# Reading side-chain substitutions in a nanobody against glutaredoxin

The target is a glutaredoxin from Actinomycetes: MSPIFRRTDRRTEKKAPQDRLVTLIGKPGCHLCDDARAVIERVCGELGATWEEKDITQDEELYRKYWEQIPVVLVDGAQHDFWRVAEDRLRRALTD

The starting binder is a nanobody (VHH): EVQLVESGGGLVQAGGSLRLSCVASGIDSDRFLWAWYRQPPGNERDWVATILERFPLYADSVKGRFTVSRDNAKNTLYLQMNSLEPEDTATYYCWDHEYDIWGQGTLVTVSS

Predicted starting complex, target first:
């Protein structure tokens, strides 16, 4: 247990928000997806993070994998949240 | 008010066929991501089939025997069930993703 080494490593390894990527997986005509998009636009706009949207109607693999859970939110390619996107949780994921 | 009503269940012999219907009211069916689930007696609800626009997905246990389809003019989701087996005995429910609502269910009993 070398607290100094672990503390230093953890502090220096975090990505800045502007280097992060948020991916929204959803479909057209989905109210929950529209709500999620609004949260993502706001949080990413405030923090300078990049975001993108993917449409399960255009990608069979995404459809098979995510259809039941959409909207799905990934942060840097890892699943962060699904169904409803909480602004505070997303902000923390991007800044912590 | 959004509602889903299933119908078409009944008693059928193994090897037989049934067609289930789910009629939606109060919503625009063009945008539905719809699914059929089933709950065998004393068991949990299991996924059966899903349709988004015209693209179906099926659980492995029903592939080749069941066909899901939709008629947007009638706001109706269908499940054509062929080559029925006793393990298909269950209450069948339709589910709408957009509103997270379920129908009341329709009972299918497959006898040997």

Residues are numbered sequentially along each chain, not by an antibody scheme. All structures and binding outcomes here are computed rather than measured.

The site on the target combines helical residues, including His31, Ile56, Thr57, Tyr63, Arg64, Trp67 and Glu68, with loop residues such as Lys27, Cys30, Ile70 and Trp83. The binder's CDR1 meets Lys27 and Trp67, its CDR2 lies along Tyr63 and its neighbours, and its CDR3 reaches His31, Ile70 and Trp83. From the framework, Trp47 rests against target Trp67 and Tyr37 hydrogen-bonds to target Glu68.

Each mutant carries one substitution in the best design so far, which at first is the starting binder.

## 1. L52M

Placed in the starting binder, L52M shifts predicted binding sharply for the worse. In CDR2, Leu52 packs against target Lys27, Ile56, Thr57 and Tyr63, with a backbone hydrogen bond to Tyr63. Methionine keeps all of these, so the contacts do not explain the drop. Branched leucine may simply fit better than a flexible, unbranched chain.

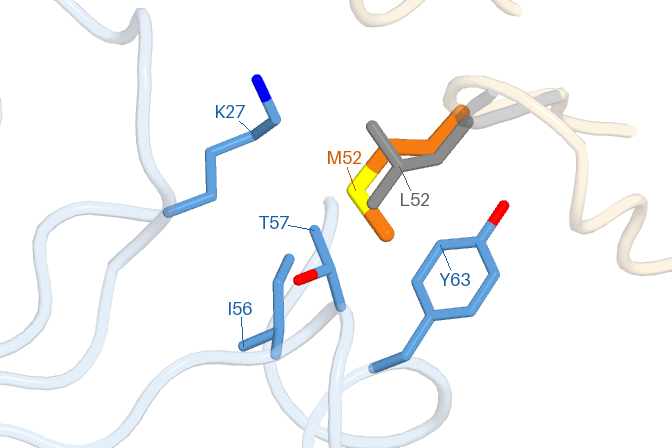
L52M beside target Lys27, Ile56, Thr57 and Tyr63, with the old side chain in gray, the new one in orange and target residues in blue. Throughout, dashed lines are the polar contacts of just the one model drawn; the discussion ignores those that don't recur across predictions.

## 2. D100Y

When introduced into this binder, D100Y greatly impairs predicted binding. Asp100 of CDR3 lies against target Trp83. Tyrosine keeps that contact, reaches target Leu32 and hydrogen-bonds to the backbone of target Ile70, while binder His97 loses its packing on Trp83. The ring may be too bulky for this spot, and its added contacts bring no net benefit.

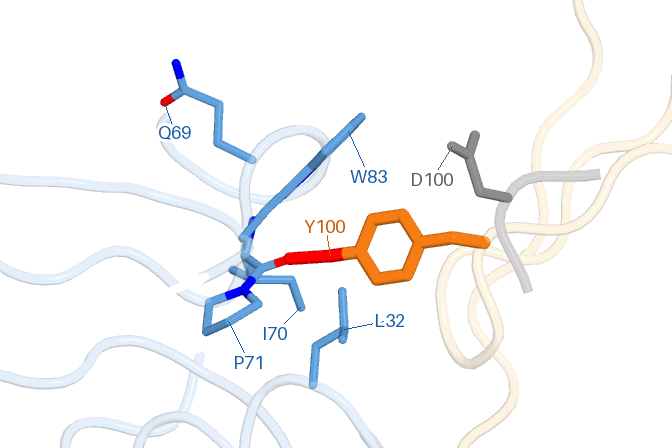
D100Y with target Leu32, Ile70 and Trp83.

## 3. L33I

The L33I substitution is predicted to tighten binding. Leu33 of CDR1 packs against target Trp67, and isoleucine touches target Lys27 as well. Branching closer to the backbone plausibly lets the same nonpolar volume meet both the indole ring and the lysine's hydrocarbon stem. This mutant becomes the best design so far.

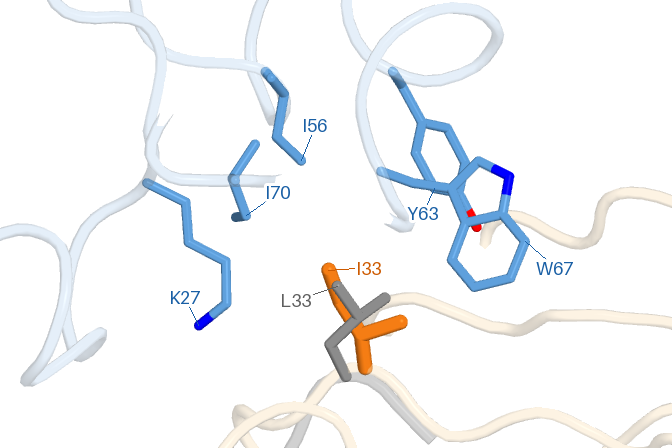
L33I among target Lys27, Trp67 and Ile70.

## 4. I33V

With I33V, computed affinity goes steeply down. Valine still touches target Lys27 and Trp67, so no partner is lost. It branches like isoleucine but is one carbon shorter, which suggests that filling the space matters along with the branching. Ile33 stays.

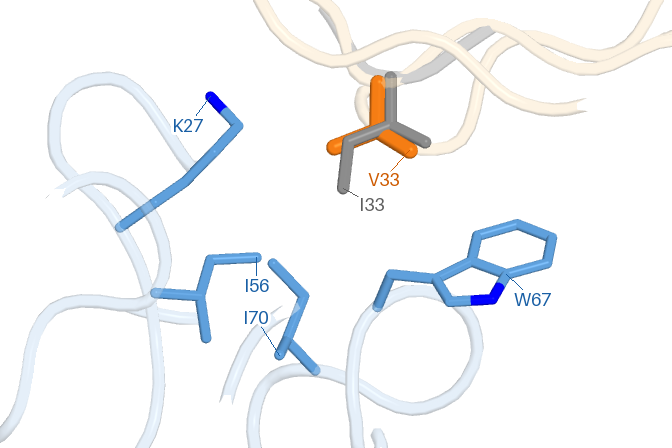
I33V with target Lys27, Trp67 and Ile70.

## 5. L57G

Predicted affinity for L57G is severely compromised. Leu57 of CDR2 lies across target Tyr63, Arg64 and Trp67, whereas the glycine mutant yields no reliable model of the complex. Removing the side chain probably leaves this patch uncovered and may also loosen the binder's backbone.

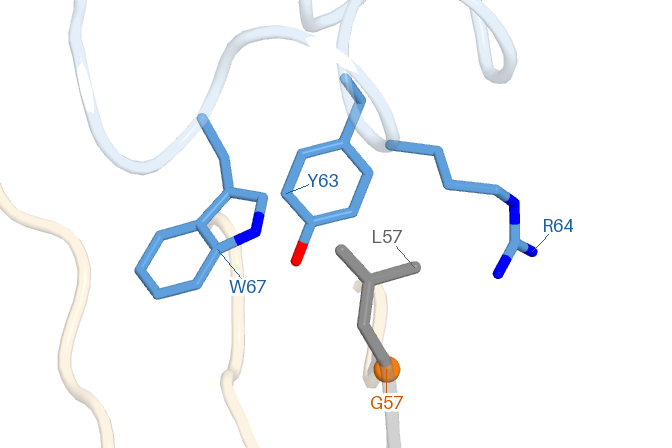
L57G laid onto the earlier design's pose, with target Tyr63, Arg64 and Trp67.

## 6. T50M

Judged against the best design so far, T50M confers much weaker predicted binding. Thr50 of CDR2 is one of several binder residues around target Trp67. With methionine, the binder cannot be placed with confidence, perhaps because a long side chain crowds the space that the indole occupies.

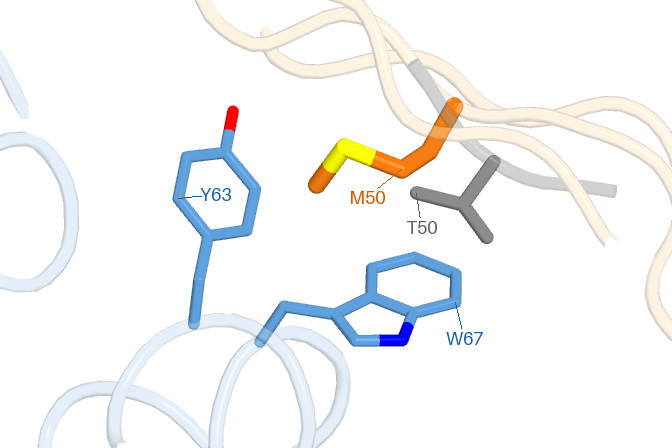
T50M near target Tyr63 and Trp67.

## 7. A35P

Placed in the best design so far, A35P shifts predicted binding unfavorably. Both alanine and proline at this CDR1 position touch target Trp67, but the mutant loses a contact that binder Trp95 makes with the same ring in the best design so far. Proline adds bulk and lacks a backbone NH, and either could disturb the surrounding packing.

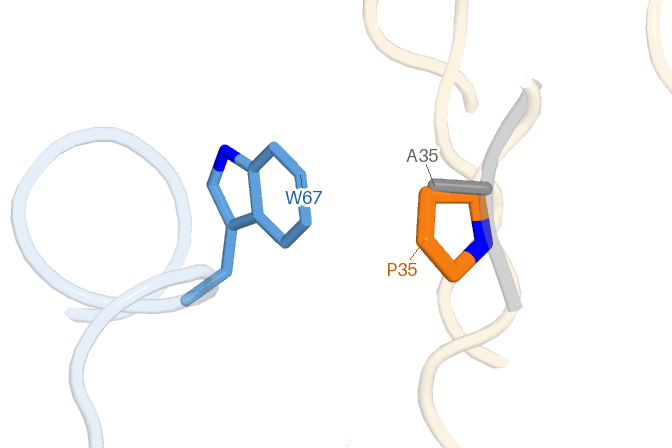
A35P against target Trp67.

## 8. L57Y

Introducing L57Y strongly impairs predicted binding. Leucine's packing on target Tyr63, Arg64 and Trp67 gives way to an uncertain arrangement of the two proteins. An aromatic ring might seem a natural partner for these residues, but tyrosine is longer and flatter than leucine and may not fit among them.

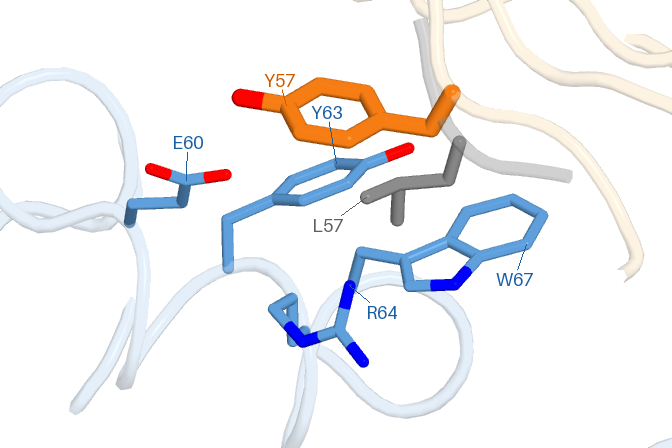
L57Y with target Glu60, Tyr63, Arg64 and Trp67.

## 9. L57W

The L57W substitution is expected to loosen binding greatly. Again no dependable pose emerges, so nothing shows tryptophan taking over leucine's contacts with target Tyr63, Arg64 and Trp67. Together with tyrosine, this suggests that extra nonpolar surface is of little use when it has the wrong shape.

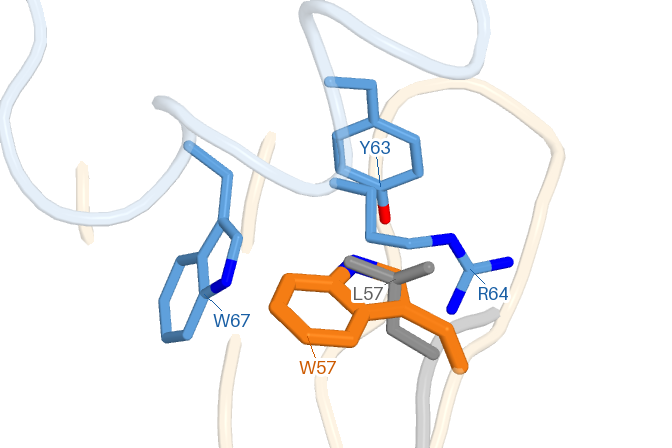
L57W laid onto the earlier design's pose, with target Tyr63, Arg64 and Trp67.

## 10. F55L

With F55L, computed affinity stays about level. Phe55 of CDR2 packs against target Tyr63 and hydrogen-bonds to it through the binder's backbone, and leucine does both too. An aromatic ring therefore appears dispensable here. With no clear gain, Phe55 is kept.

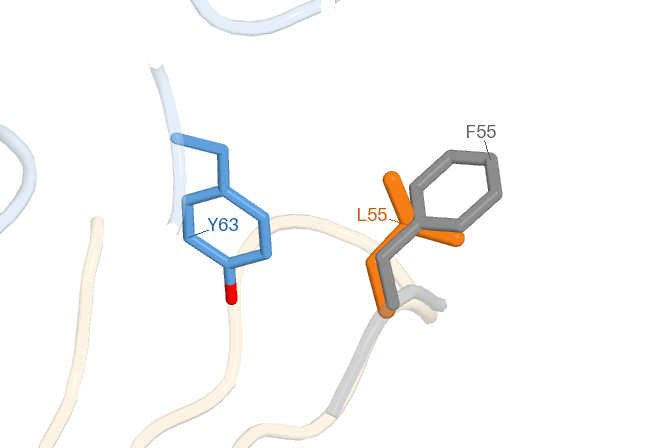
F55L beside target Tyr63.

## 11. A35I

Predicted affinity for A35I is badly compromised. Alanine's methyl group sits against target Trp67, and with isoleucine the complex has no trustworthy pose. Proline also fared worse than alanine, so there is probably room for only a very small side chain.

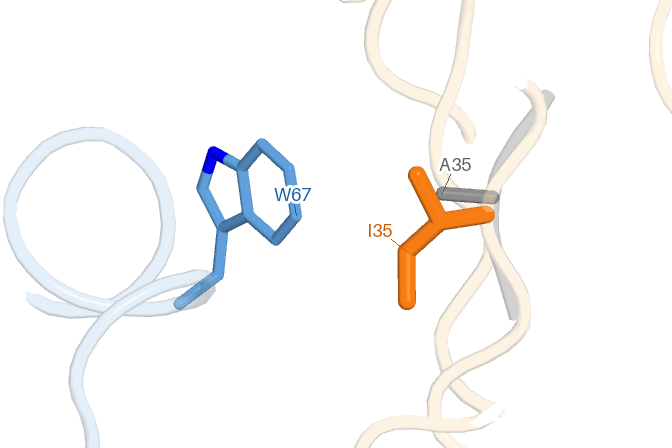
A35I next to target Trp67.

## 12. L57V

Compared with the best design so far, L57V confers greatly diminished predicted binding. Valine is aliphatic like leucine, yet the binder no longer settles into a convincing position. It may be too short to span target Tyr63, Arg64 and Trp67. Smaller and larger replacements both fare poorly, pointing to a close match between leucine and this patch.

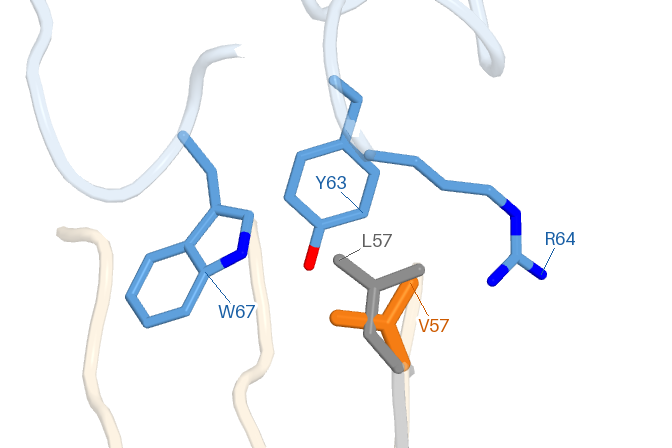
L57V with target Tyr63, Arg64 and Trp67.

## 13. R31D

Placed in the best design so far, R31D shifts predicted binding favorably. Residue 31 of CDR1 makes a backbone hydrogen bond to target Lys27 both before and after, so no new contact accounts for the gain. Swapping a positive charge for a negative one near the lysine plausibly improves the electrostatics, although no salt bridge is seen. This mutant, carrying Asp31 and Ile33, becomes the best design so far.

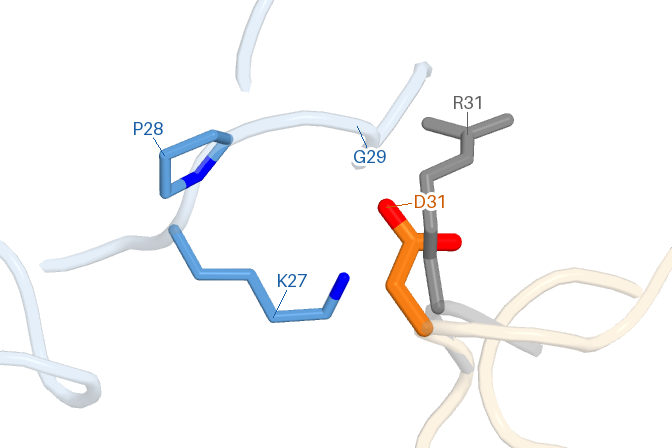
R31D near target Lys27, Pro28 and Gly29.

## 14. P56I

When introduced into this binder, P56I impairs predicted binding. Proline and isoleucine at this CDR2 position both only graze target Tyr63, and the neighbouring Phe55 gains a contact with target Thr57. These contacts do not explain the decline. Proline may help by holding the loop in shape between Phe55 and Leu57.

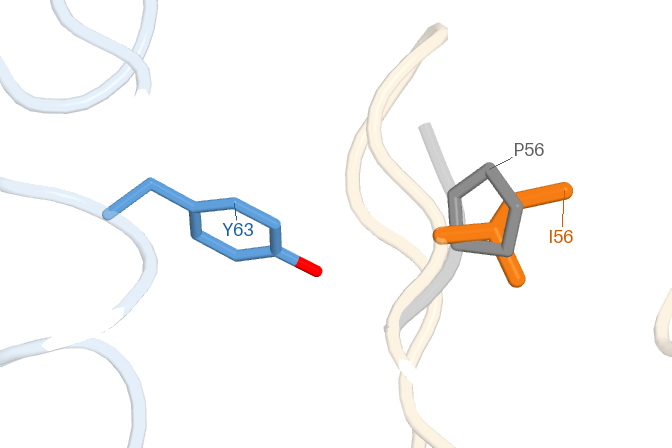
P56I beside target Tyr63.

## 15. I33E

The I33E substitution is predicted to loosen binding drastically. In the best design so far, Ile33 packs against target Lys27, Trp67 and also Ile70, while the glutamate mutant cannot be positioned reliably. Despite the nearby lysine, this space seems largely nonpolar, and burying a carboxylate in it would be costly.

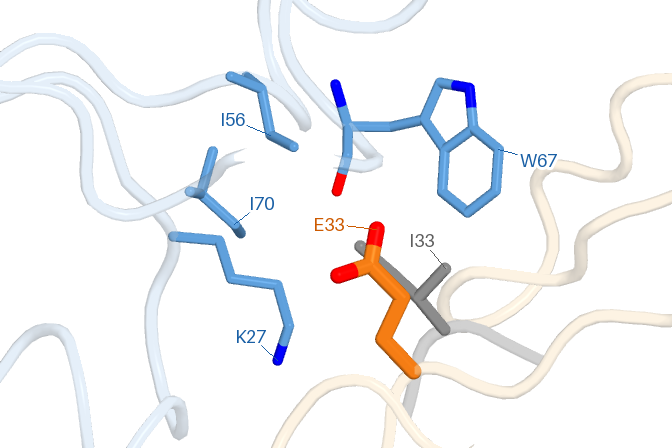
I33E among target Lys27, Trp67 and Ile70.

## 16. D100L

With D100L, computed affinity is essentially flat. Leucine keeps aspartate's contact with target Trp83 and adds one with target Leu32. Meanwhile binder His97 loses its packing on Trp83, and binder Glu98 its hydrogen bond to the backbone of target His31. Gains and losses may cancel, and Asp100 stays. Since tyrosine also costs the His97 contact, that loss alone is unlikely to explain its far poorer result.

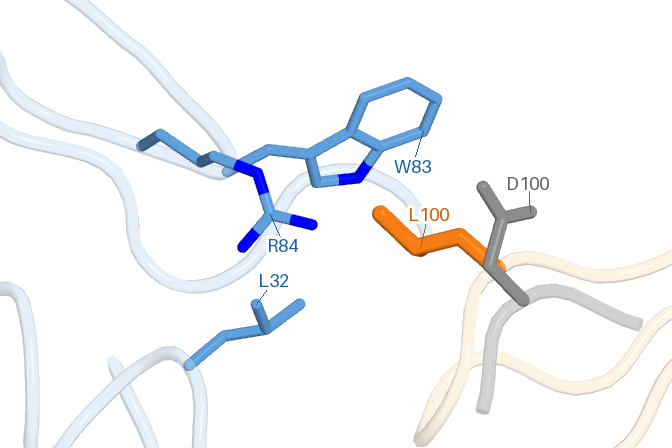
D100L with target Leu32, Trp83 and Arg84.

## The resulting design

The best design overall carries L33I and R31D: EVQLVESGGGLVQAGGSLRLSCVASGIDSDDFIWAWYRQPPGNERDWVATILERFPLYADSVKGRFTVSRDNAKNTLYLQMNSLEPEDTATYYCWDHEYDIWGQGTLVTVSS

It is predicted to bind better than the starting nanobody, and its modelled interface is of moderate confidence.

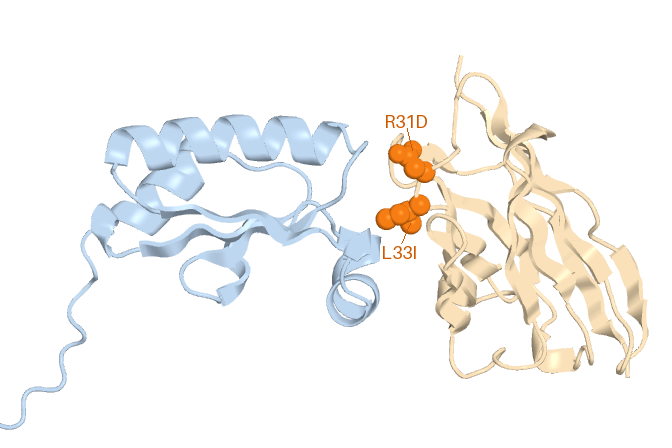
The whole final complex, with the target in pale blue, the binder in pale orange and the changed side chains, Asp31 and Ile33, as orange spheres.

## What this target wants from a binder

The predictions favor a closely fitted, mostly nonpolar surround for target Trp67, supplied by binder Ile33, Ala35, Trp47, Thr50, Leu57 and Trp95. Among the residues tried, they prefer isoleucine at 33, the small alanine at 35 and the short threonine at 50. Along target Tyr63 they favor leucine at both 52 and 57 and proline at 56, while 55 accepts phenylalanine or leucine.

Near target Lys27, the predictions prefer aspartate to arginine at binder position 31, but disfavor an acid at the closely packed position 33. Beside target Trp83, position 100 tolerates aspartate or leucine. The final model also has hydrogen bonds from binder Tyr37 to target Glu68, His97 to the Ile70 backbone and Glu98 to His31, though no substitution tests those binder residues directly.

The changes predicted to hurt are added bulk at 35 or 50, shortening or charging 33, methionine at 52, isoleucine at 56, tyrosine at 100 and every tested replacement of Leu57. On this surface, the predictions reward side chains of matching size and shape more than they reward additional contacts.